# An antibody Fv against a Methanococcus voltae HxlR family regulator

Target, a DNA-binding HxlR family transcriptional regulator: MIKLLARKNVRKILDILEQEKELYFREISKNTGINTGNLSEDLNKLYYKGLVSKRSEDIEKNLPKVYYSITDLGKDALSIYQDVDLLEQKCVGCGQLGLTDDSNDTFDGVINSRR

Starting Fv: VH: DVQLQESGPSLVKPSQTLSLTCSVTGDSLTSYRYSWIRKFPGNRLEYMGYVSYRGTTKYNPSLKSRISITRDTSKNQYYLDLNSVTTEDTATYYCANGSLEYWGQGTLVTVSA VL: DIVLTQSPATLSVTPGNSVSLSCRASQSINGALHWYQQKSHESPRLLIKFADRLLSGIPSRFSGSGSGTDFTLSINSVETEDFGMYFCQQRSYSSITFGGGTKLEIK

Co-folded model of the target and the binder:
């Protein structure tokens, strides 16, 4: 679990699924800018661990689609990242992590800690 | 599916706090994030901020010290407070879901003496 | 910040003709561009999400295209109910902004 949550793009994926509720693969890529290879790997790992779920349309349609959604466990994972943000804010001014007067608490939309 | 409705006063005096309520049906505030947006005279839209599934908030920097978004999960309502308003805050205020697919009908708030 | 520039500001068209509305982003937004229609005294109505996905219930005369920085909303054979404001909107994991709008009006 901890290794999965430490992957570069996992927070972005969970965050946009909390925003959009449900997206199919190409839309997650369009939203996050994650290349298709890395996205496929991360989504498979998240699905296997139960952090995201899948829903497919009827296979008898011309254009069947698989949609991803965040699970309750995925939301618990999001809470871990938010608690880490609070911990890092308390560390402001202590060592190399402490000098931030940037716009992390301000934003022109959804600003996730990429640090 | 999801339905949203704004309520609150239509007239607010300068320097006062603008306070609005959004009532949500068809979804829980604990499931996904919810937003406030406003439209100024002259058709400019501004995203104001959101409250998350767990109640944390993110705000537009242009509003940073003046805005507060709160919620009451037992009523499935969330709120906008905008402090120290001026006539430049006259706008139609909308609540919407996180994906901005479902919007309330909007409420015009005029800031005038 | 990502600035969305819509052009033209006003577009006059005779019903039955086709039009294209432009939205240009100040930096790449991949395909995270969405289109809204807003008529007088109504809430914004989402038409297209992720550049090209037409929402259910939106007439097939509407379509979207583009990626990166340049995006287009096309309306084939404009009908009288199509007149109003059109906004583009980007939302990514890091920001949410709107374009200035294009007014579609009868010629």
């Amino acid at each position: 679990m901890i290794k999965l949550l430490a992957r570069k793009n996992v927070r972005k994926i969970l965050d946009i699924l909390e925003q959009e509720k449900e997206l199919y693969f190409r839309e997650i890529s369009k939203n996050t800018g994650i290349n298709t290879g890395n996205l496929s790997e991360d989504l498979n790992k998240l699905y296997y661990k139960g952090l995201v779920s899948k829903r497919s349309e009827d296979i008898e349609k011309n254009l069947p689609k698989v949609y991803y959604s965040i699970t309750d466990l995925g939301k618990d994972a999001l809470s871990i990242y938010q608690d880490v943000d609070l911990l890092e804010q308390k560390c402001v001014g202590c060592g190399q992590l402490g000098l931030t007067d940037d716009s992390n608490d301000t934003f022109d939309g959804v600003i996730n800690s990429r640090r | 599916d999801v339905q949203l409705q704004e309520s609150g006063p239509s007239l607010v005096k300068p320097s006062q706090t603008l306070s609005l309520t959004c009532s949500v049906t068809g979804d829980s505030l604990t499931s996904y994030r919810y937003s406030w947006i406003r439209k100024f005279p002259g058709n400019r839209l501004e995203y104001m901020g959101y409250v998350s599934y767990r109640g944390t908030t993110k705000y537009n920097p242009s509003l940073k010290s003046r805005i507060s978004i709160t919620r009451d999960t037992s009523k499935n309502q969330y709120y906008l407070d905008l402090n120290s308003v001026t006539t430049e805050d006259t706008a139609t205020y909308y609540c919407a879901n996180g994906s901005l697919e479902y919007w309330g009908q909007g409420t015009l708030v005029t800031v005038s003496a | 910040d990502i600035v969305l520039t819509q052009s033209p500001a006003t577009l006059s068209v005779t019903p039955g003709n086709s039009v294209s509305l432009s939205c240009r982003a100040s930096q790449s937004i991949n395909g995270a561009l969405h289109w809204y229609q807003q008529k007088s005294h109504e809430s914004p109505r989402l038409l297209i999400k992720f550049a090209d996905r037409l929402l259910s219930g939106i007439p097939s005369r509407f379509s979207g295209s583009g990626s990166g920085t340049d995006f287009t909303l096309s309306i084939n054979s404009v009908e009288t109910e199509d007149f109003g404001m059109y906004f583009c909107q980007q939302r990514s994991y890091s920001s949410i902004t709107f374009g200035g709008g294009t007014k579609l009006e009868i010629k």

The site centres on the target's helical stretch around D15, E18, Q19 and E20, with E27, K30 and N31 on one side and K75, S79 and Q82 on the other. Heavy and light chain residues carry the prefixes H: and L:, while target residues have none. Numbering is sequential along each chain, with no antibody scheme applied. All structures and binding effects here, however plausible, are computed predictions rather than measurements.

## The heavy chain between D15 and F107

The first step, H:R33L with H:Y50T, appears to impair predicted binding severely. In the starting design, H:R33 in CDR-H1 forms salt bridges with D15 and E18 and hydrogen-bonds to Q19, while H:Y50 in CDR-H2 rests against F107. Leucine cannot pair with carboxylates, and threonine offers no ring. Either loss could matter, but the variant has no reliable placement to inspect.

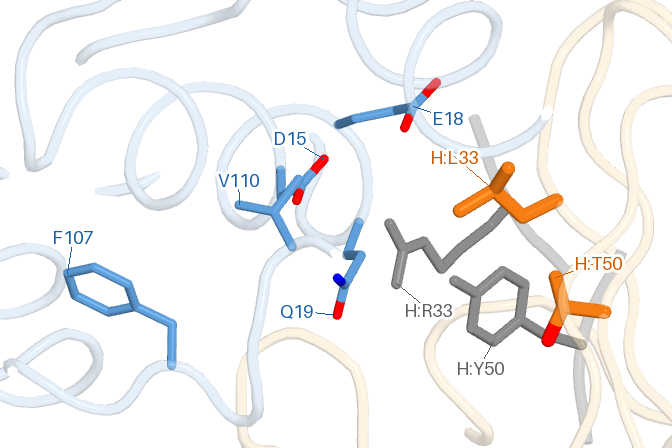
H:R33L and H:Y50T near D15, E18, Q19 and F107, with old side chains gray, new ones orange and target residues blue. These views use one predicted model apiece and draw its polar contacts as dashes; the description keeps to bonds found in a majority of the models.

For H:D27Y with H:S31H, both in CDR-H1, predicted binding is much lower. The tyrosine touches and hydrogen-bonds to K21, but the aspartate's salt bridge is gone. The histidine keeps the backbone hydrogen bond to K75. The Fv also shifts, costing H:R33 and H:Y53 some contact with E18, so the damage may extend beyond the lost charge pair.

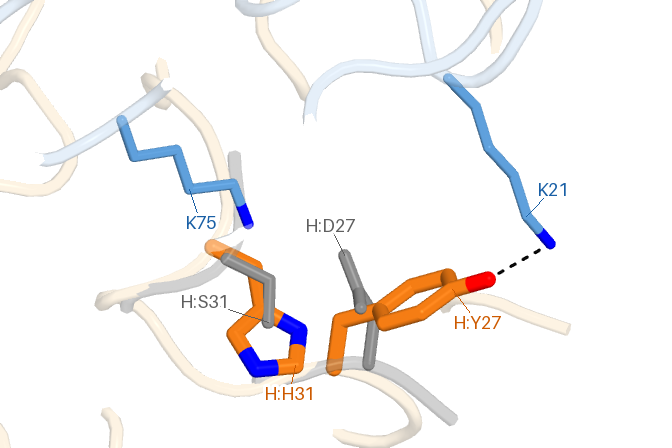
H:D27Y and H:S31H with K21 and K75.

Combining H:Y50L and L:S95Y renders the binder far less potent in the prediction. It removes the ring beside F107 and adds bulk at a CDR-L3 position that had no steady contact. Again the complex cannot be modelled with confidence. Both failures to dock involve replacing H:Y50, which makes that change a suspect, though never an isolated one.

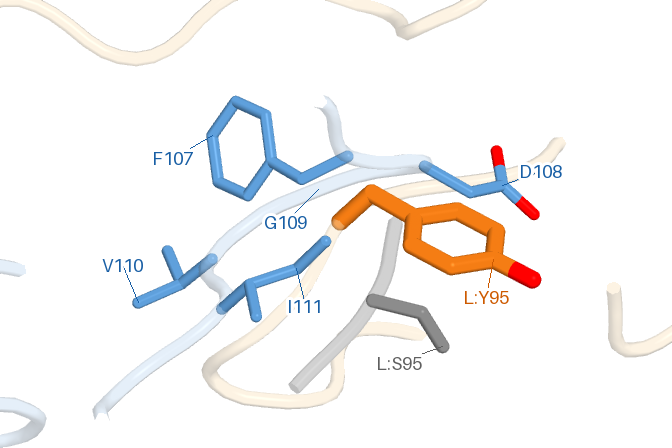
L:S95Y near target residues F107 to I111, with the variant laid onto the earlier design's pose.

With H:R33Y, H:R54H and L:N30Y, the modelled engagement likely fades sharply. Two salt-bridging arginines go at once: H:R33 from D15 and E18, and H:R54 in CDR-H2 from D83. The CDR-L1 asparagine beside K30 also becomes a bulky ring. No dependable pose emerges, so lost charge pairing is only a plausible cause, and the starting design remains the current lead.

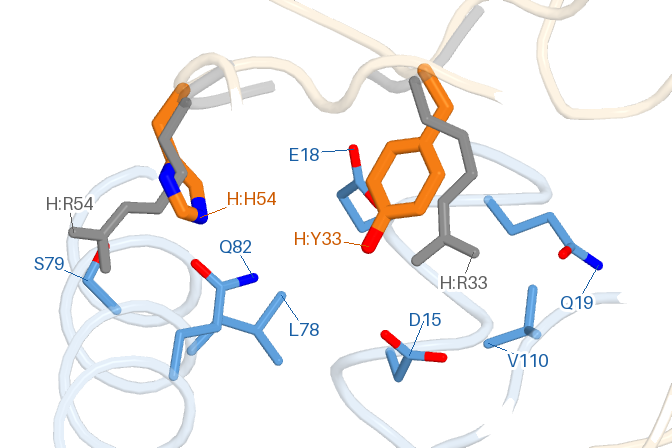
H:R33Y and H:R54H near D15, E18, S79 and Q82, with the variant laid onto the earlier design's pose.

## The flanks at K30 and K75

If H:S99A, L:G31Q and L:R53E are introduced, binding is expected to improve. In CDR-H3, the alanine keeps the serine's contacts with Q19 and E20. In CDR-L1, the glycine only grazed K30, whereas the glutamine lies against it and adds a backbone hydrogen bond.

The charge reversal in CDR-L2 trades a salt bridge to E27, made uncomfortably near K65, for one to K30. The glutamate sits close to the like-charged E27, but in the shifted pose L:K49 pairs with that residue. A better grip on K30 may explain the gain. All three changes enter the current lead.

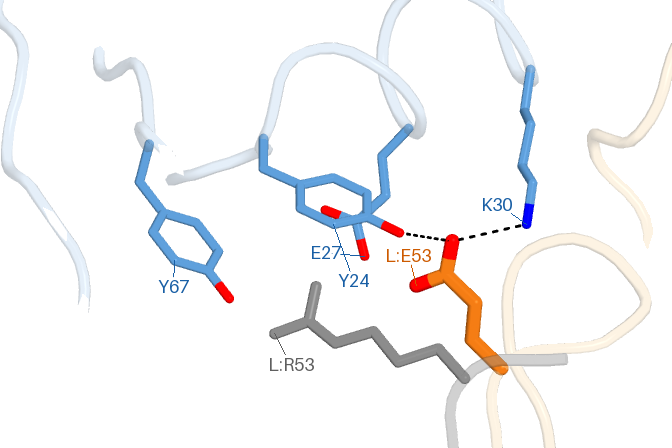
L:R53E with Y24, E27, K30 and Y67.

Following H:Y53S and H:K58Y in CDR-H2, predicted binding is enhanced. The serine gives up the tyrosine's contacts with K75, L78 and S79, but adds a hydrogen bond to E18. Position H:58 has no steady contact before or after. The pose shifts, and H:R54 now reaches D72 and lies along K75, so shedding the ring may let the loop settle more favorably. Both changes are carried forward.

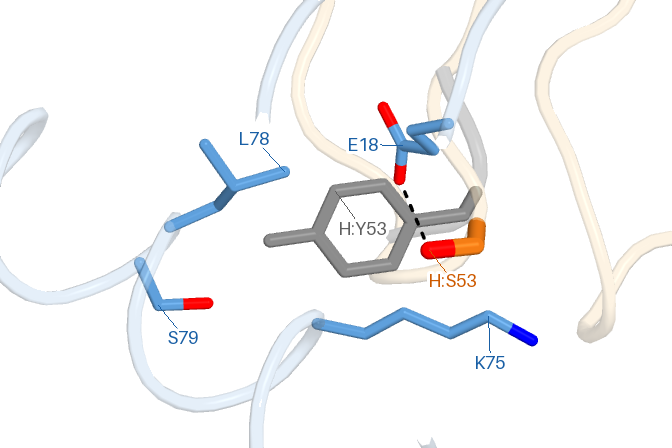
H:Y53S with E18, K75, L78 and S79.

## The central helix and its rim

The set H:Y32R, H:S52D and L:F50L appears to impair modelled binding greatly. In CDR-H1, the arginine loses the tyrosine's contact with E18 and stays beside the positive K21. The CDR-H2 aspartate hydrogen-bonds to Q82 but brings negative charge close to E18. In CDR-L2, leucine no longer reaches E20 or L23. The salt bridges from H:D27 to K21 and H:R54 to D72 also disappear, so poorer charge matching and lost surface may both contribute.

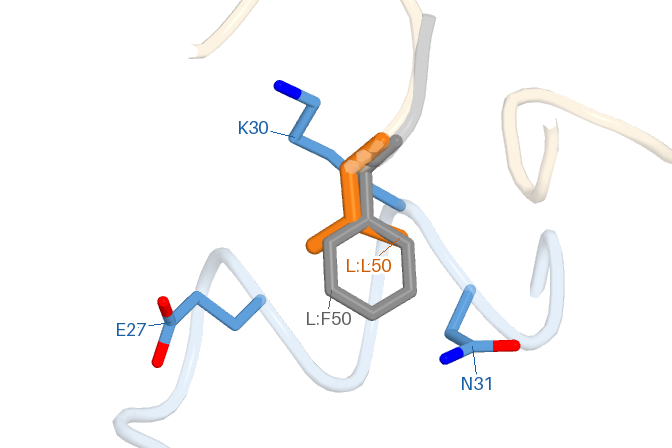
L:F50L with E27, K30 and N31, with the old binder laid onto the new pose.

For H:Y32Q with L:A32Y, computed binding is far lower. The glutamine keeps K21 but loses E18. The new CDR-L1 tyrosine hydrogen-bonds to Q19, E20 and N31, where alanine merely touched N31. Yet the Fv moves, L:Q31 loses its backbone bond to K30, and L:R91 its packing against E20. Perhaps the ring wedges the light chain out of position, at a cost its hydrogen bonds cannot repay.

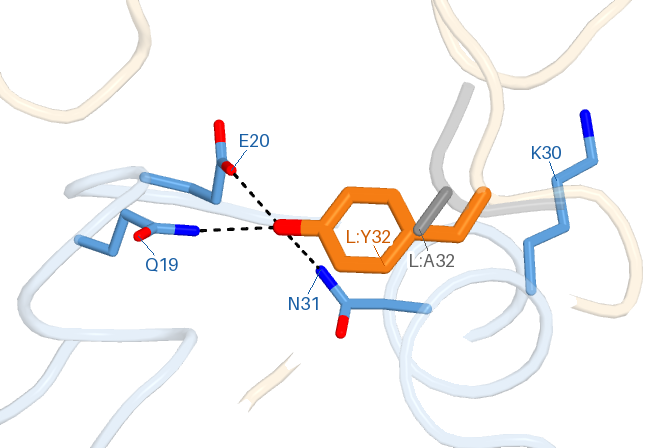
L:A32Y with Q19, E20, K30 and N31.

H:G98W with L:K49H renders the binder much less potent in the model. The CDR-H3 glycine just brushes Q19 and may leave no room for an indole, while the framework lysine supplied a salt bridge to E27 that a mostly neutral histidine would struggle to replace. With no trustworthy pose, both explanations remain inferences.

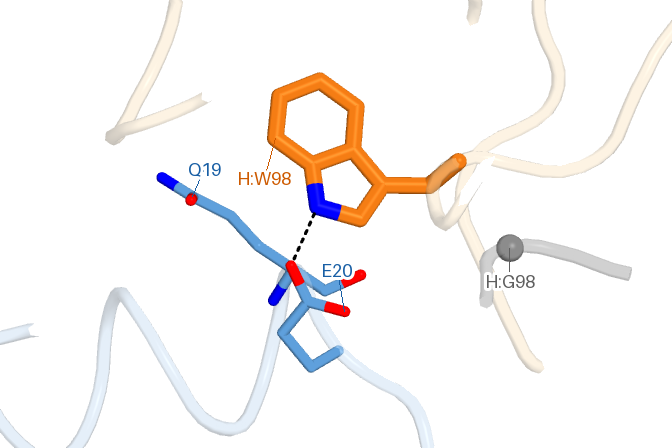
H:G98W with Q19 and E20.

With H:Y32G, H:R54Y and H:T56S, predicted engagement likely remains steady. Glycine gives up most contact with E18 and K21, and serine loses the threonine's hydrogen bond to Q82. H:Y54 exchanges salt bridges to D72 and D76 for packing against E18, L78, S79 and R114. That surface, along with new hydrogen bonds from CDR-H1, may offset the losses. Evidently neither H:Y32 nor H:R54 is indispensable, but the current lead is unchanged.

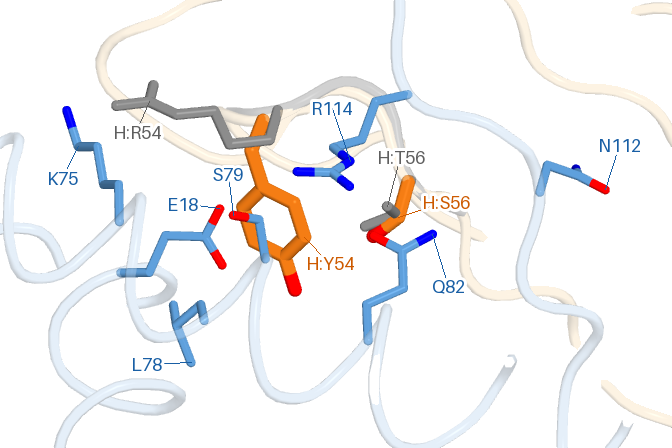
H:R54Y and H:T56S with E18, L78, S79, Q82 and R114, with the old binder laid onto the new pose.

If H:T56Q, L:F50R and L:Y93Q are introduced, binding is expected to stay about the same. H:Q56 remains against Q82 and hydrogen-bonds to the S79 backbone. L:R50 keeps much of the ring's packing and forms salt bridges with E20 and E27, although L:K49 loses its own to E27. In CDR-L3, the glutamine abandons the tyrosine's contacts with R11, K12 and D15. Gains and losses seem to cancel, and none of these changes is kept.

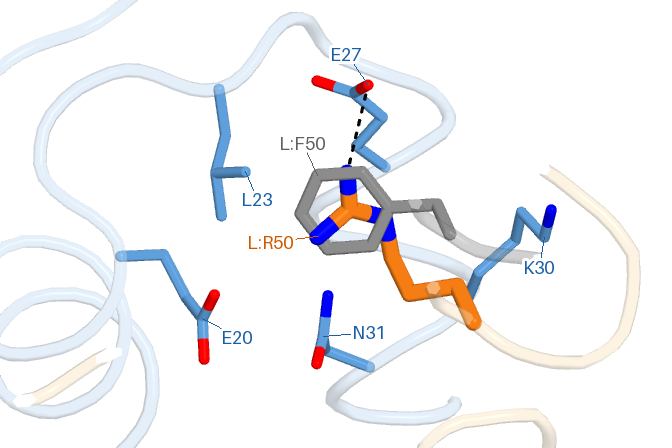
L:F50R with E20, L23, E27, K30 and N31.

## The edges near V110 and N31

Following H:T57A and L:I29S, modelled binding is enhanced. The CDR-H2 threonine had no steady contact, and the alanine only skims V110, I111 and N112. In CDR-L1, position L:29 hardly meets K30 either way. These contacts do not explain the gain, so the effect may be indirect: H:S52 now hydrogen-bonds to Q82 and H:Y58 to R11, while L:Y93 lets go of R11 and D15. Both changes join the current lead.

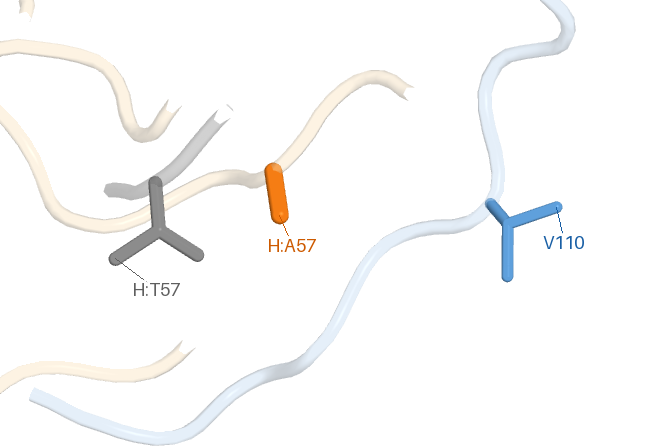
H:T57A with V110.

Together, L:F50H, L:R91H and L:I96F appear to impair predicted binding. Both histidines hydrogen-bond to N31, but L:H50 loses E20, L23 and K30, and L:H91 in CDR-L3 loses the salt bridge to E20. The phenylalanine, also in CDR-L3, makes fuller contact with Q19, which apparently does not compensate for the weaker hold on E20 and K30.

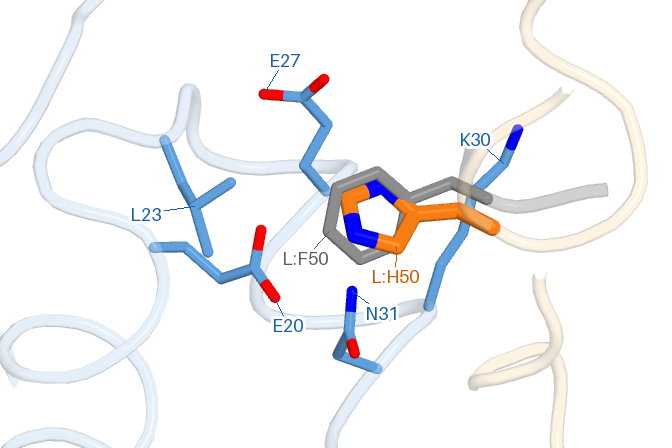
L:F50H with E20, L23, E27, K30 and N31.

## Around K12, D15 and Q19

For H:G98T with L:Y93Q, computed binding is lower. Threonine adds contact with Q19, while glutamine keeps K12 but loses T32. Elsewhere, H:R33 loses its hydrogen bond to the D15 backbone and H:S52 its bond to Q82. Since L:Y93Q appeared earlier in a neutral combination, crowding at H:98 is a reasonable suspicion, though the backgrounds differ.

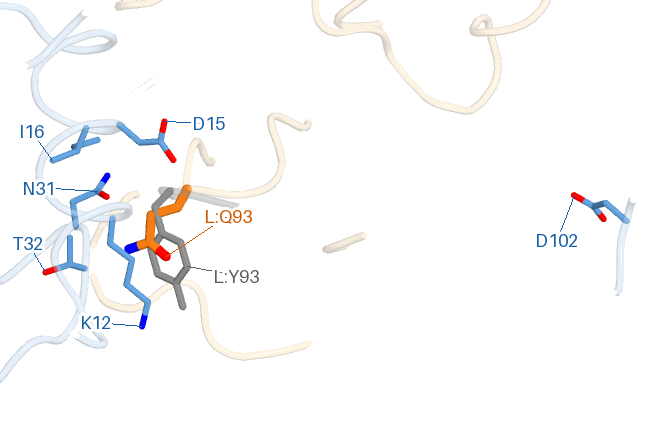
L:Y93Q with K12, D15, I16, N31 and T32.

H:R33K, H:T56S and L:S94Q render the binder less potent in the prediction. Lysine retains the salt bridge to D15 but not to E18, plausibly because one ammonium group spans two carboxylates less easily than a guanidinium does. H:S56 loses the hydrogen bond to Q82, and L:Q94 in CDR-L3 loses the serine's faint contact with T106 and F107. H:T56S also appeared in a neutral combination, which points tentatively to the lysine.

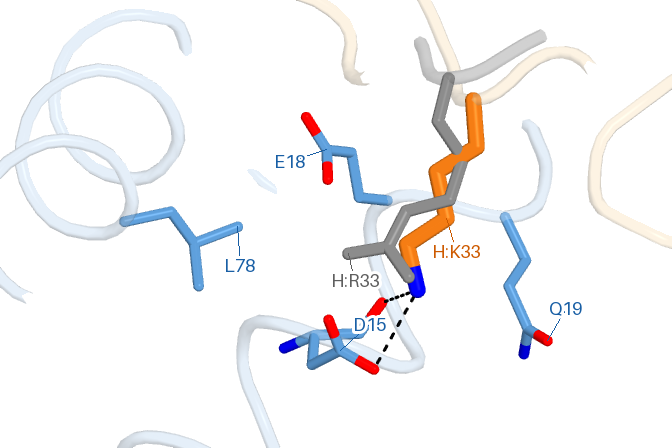
H:R33K with D15, E18, Q19 and L78.

## The whole interface

The best design carries H:Y53S, H:T57A, H:K58Y, H:S99A, L:I29S, L:G31Q and L:R53E. It is predicted to bind far better than the start, with a confidently modelled interface.

Its sequence: VH: DVQLQESGPSLVKPSQTLSLTCSVTGDSLTSYRYSWIRKFPGNRLEYMGYVSSRGTAYYNPSLKSRISITRDTSKNQYYLDLNSVTTEDTATYYCANGALEYWGQGTLVTVSA VL: DIVLTQSPATLSVTPGNSVSLSCRASQSSNQALHWYQQKSHESPRLLIKFADELLSGIPSRFSGSGSGTDFTLSINSVETEDFGMYFCQQRSYSSITFGGGTKLEIK

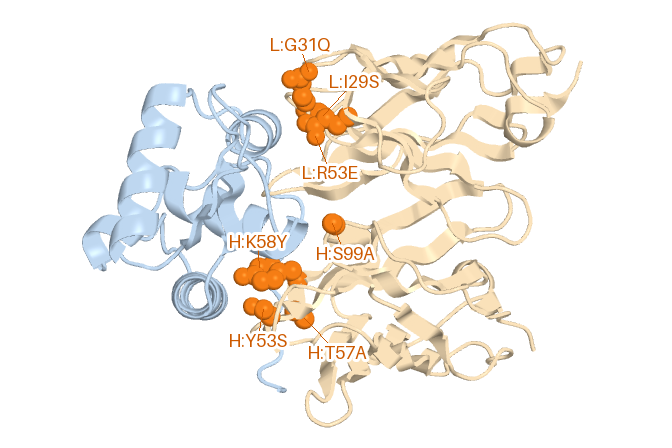
The final complex, with the target pale blue, the binder pale orange and side chains that differ from the start as orange spheres.

Since every step combines changes, the preferences of single positions are inferred. At the centre, the predictions favor arginines facing the acidic helix: H:R33 for D15 and E18, and L:R91 for E20. Around K30 they favor L:Q31 and the acidic L:D52 and L:E53, with L:K49 answering E27. Position L:50 suits a side chain that reaches both E20 and K30, either phenylalanine or arginine.

In CDR-H2, they favor small residues at H:53 and H:57, and hydrogen bonds to Q82 from H:S52 and H:T56. H:R54 pairs with D72 and D76, though tyrosine is tolerated in one combination. H:Y58 bridges R11 and D85, and H:Y50 is best left in place. The predictions disfavor bulk at H:98 and L:32, negative charge at H:52 beside E18, and giving up the central salt bridges, even when new contacts appear nearby.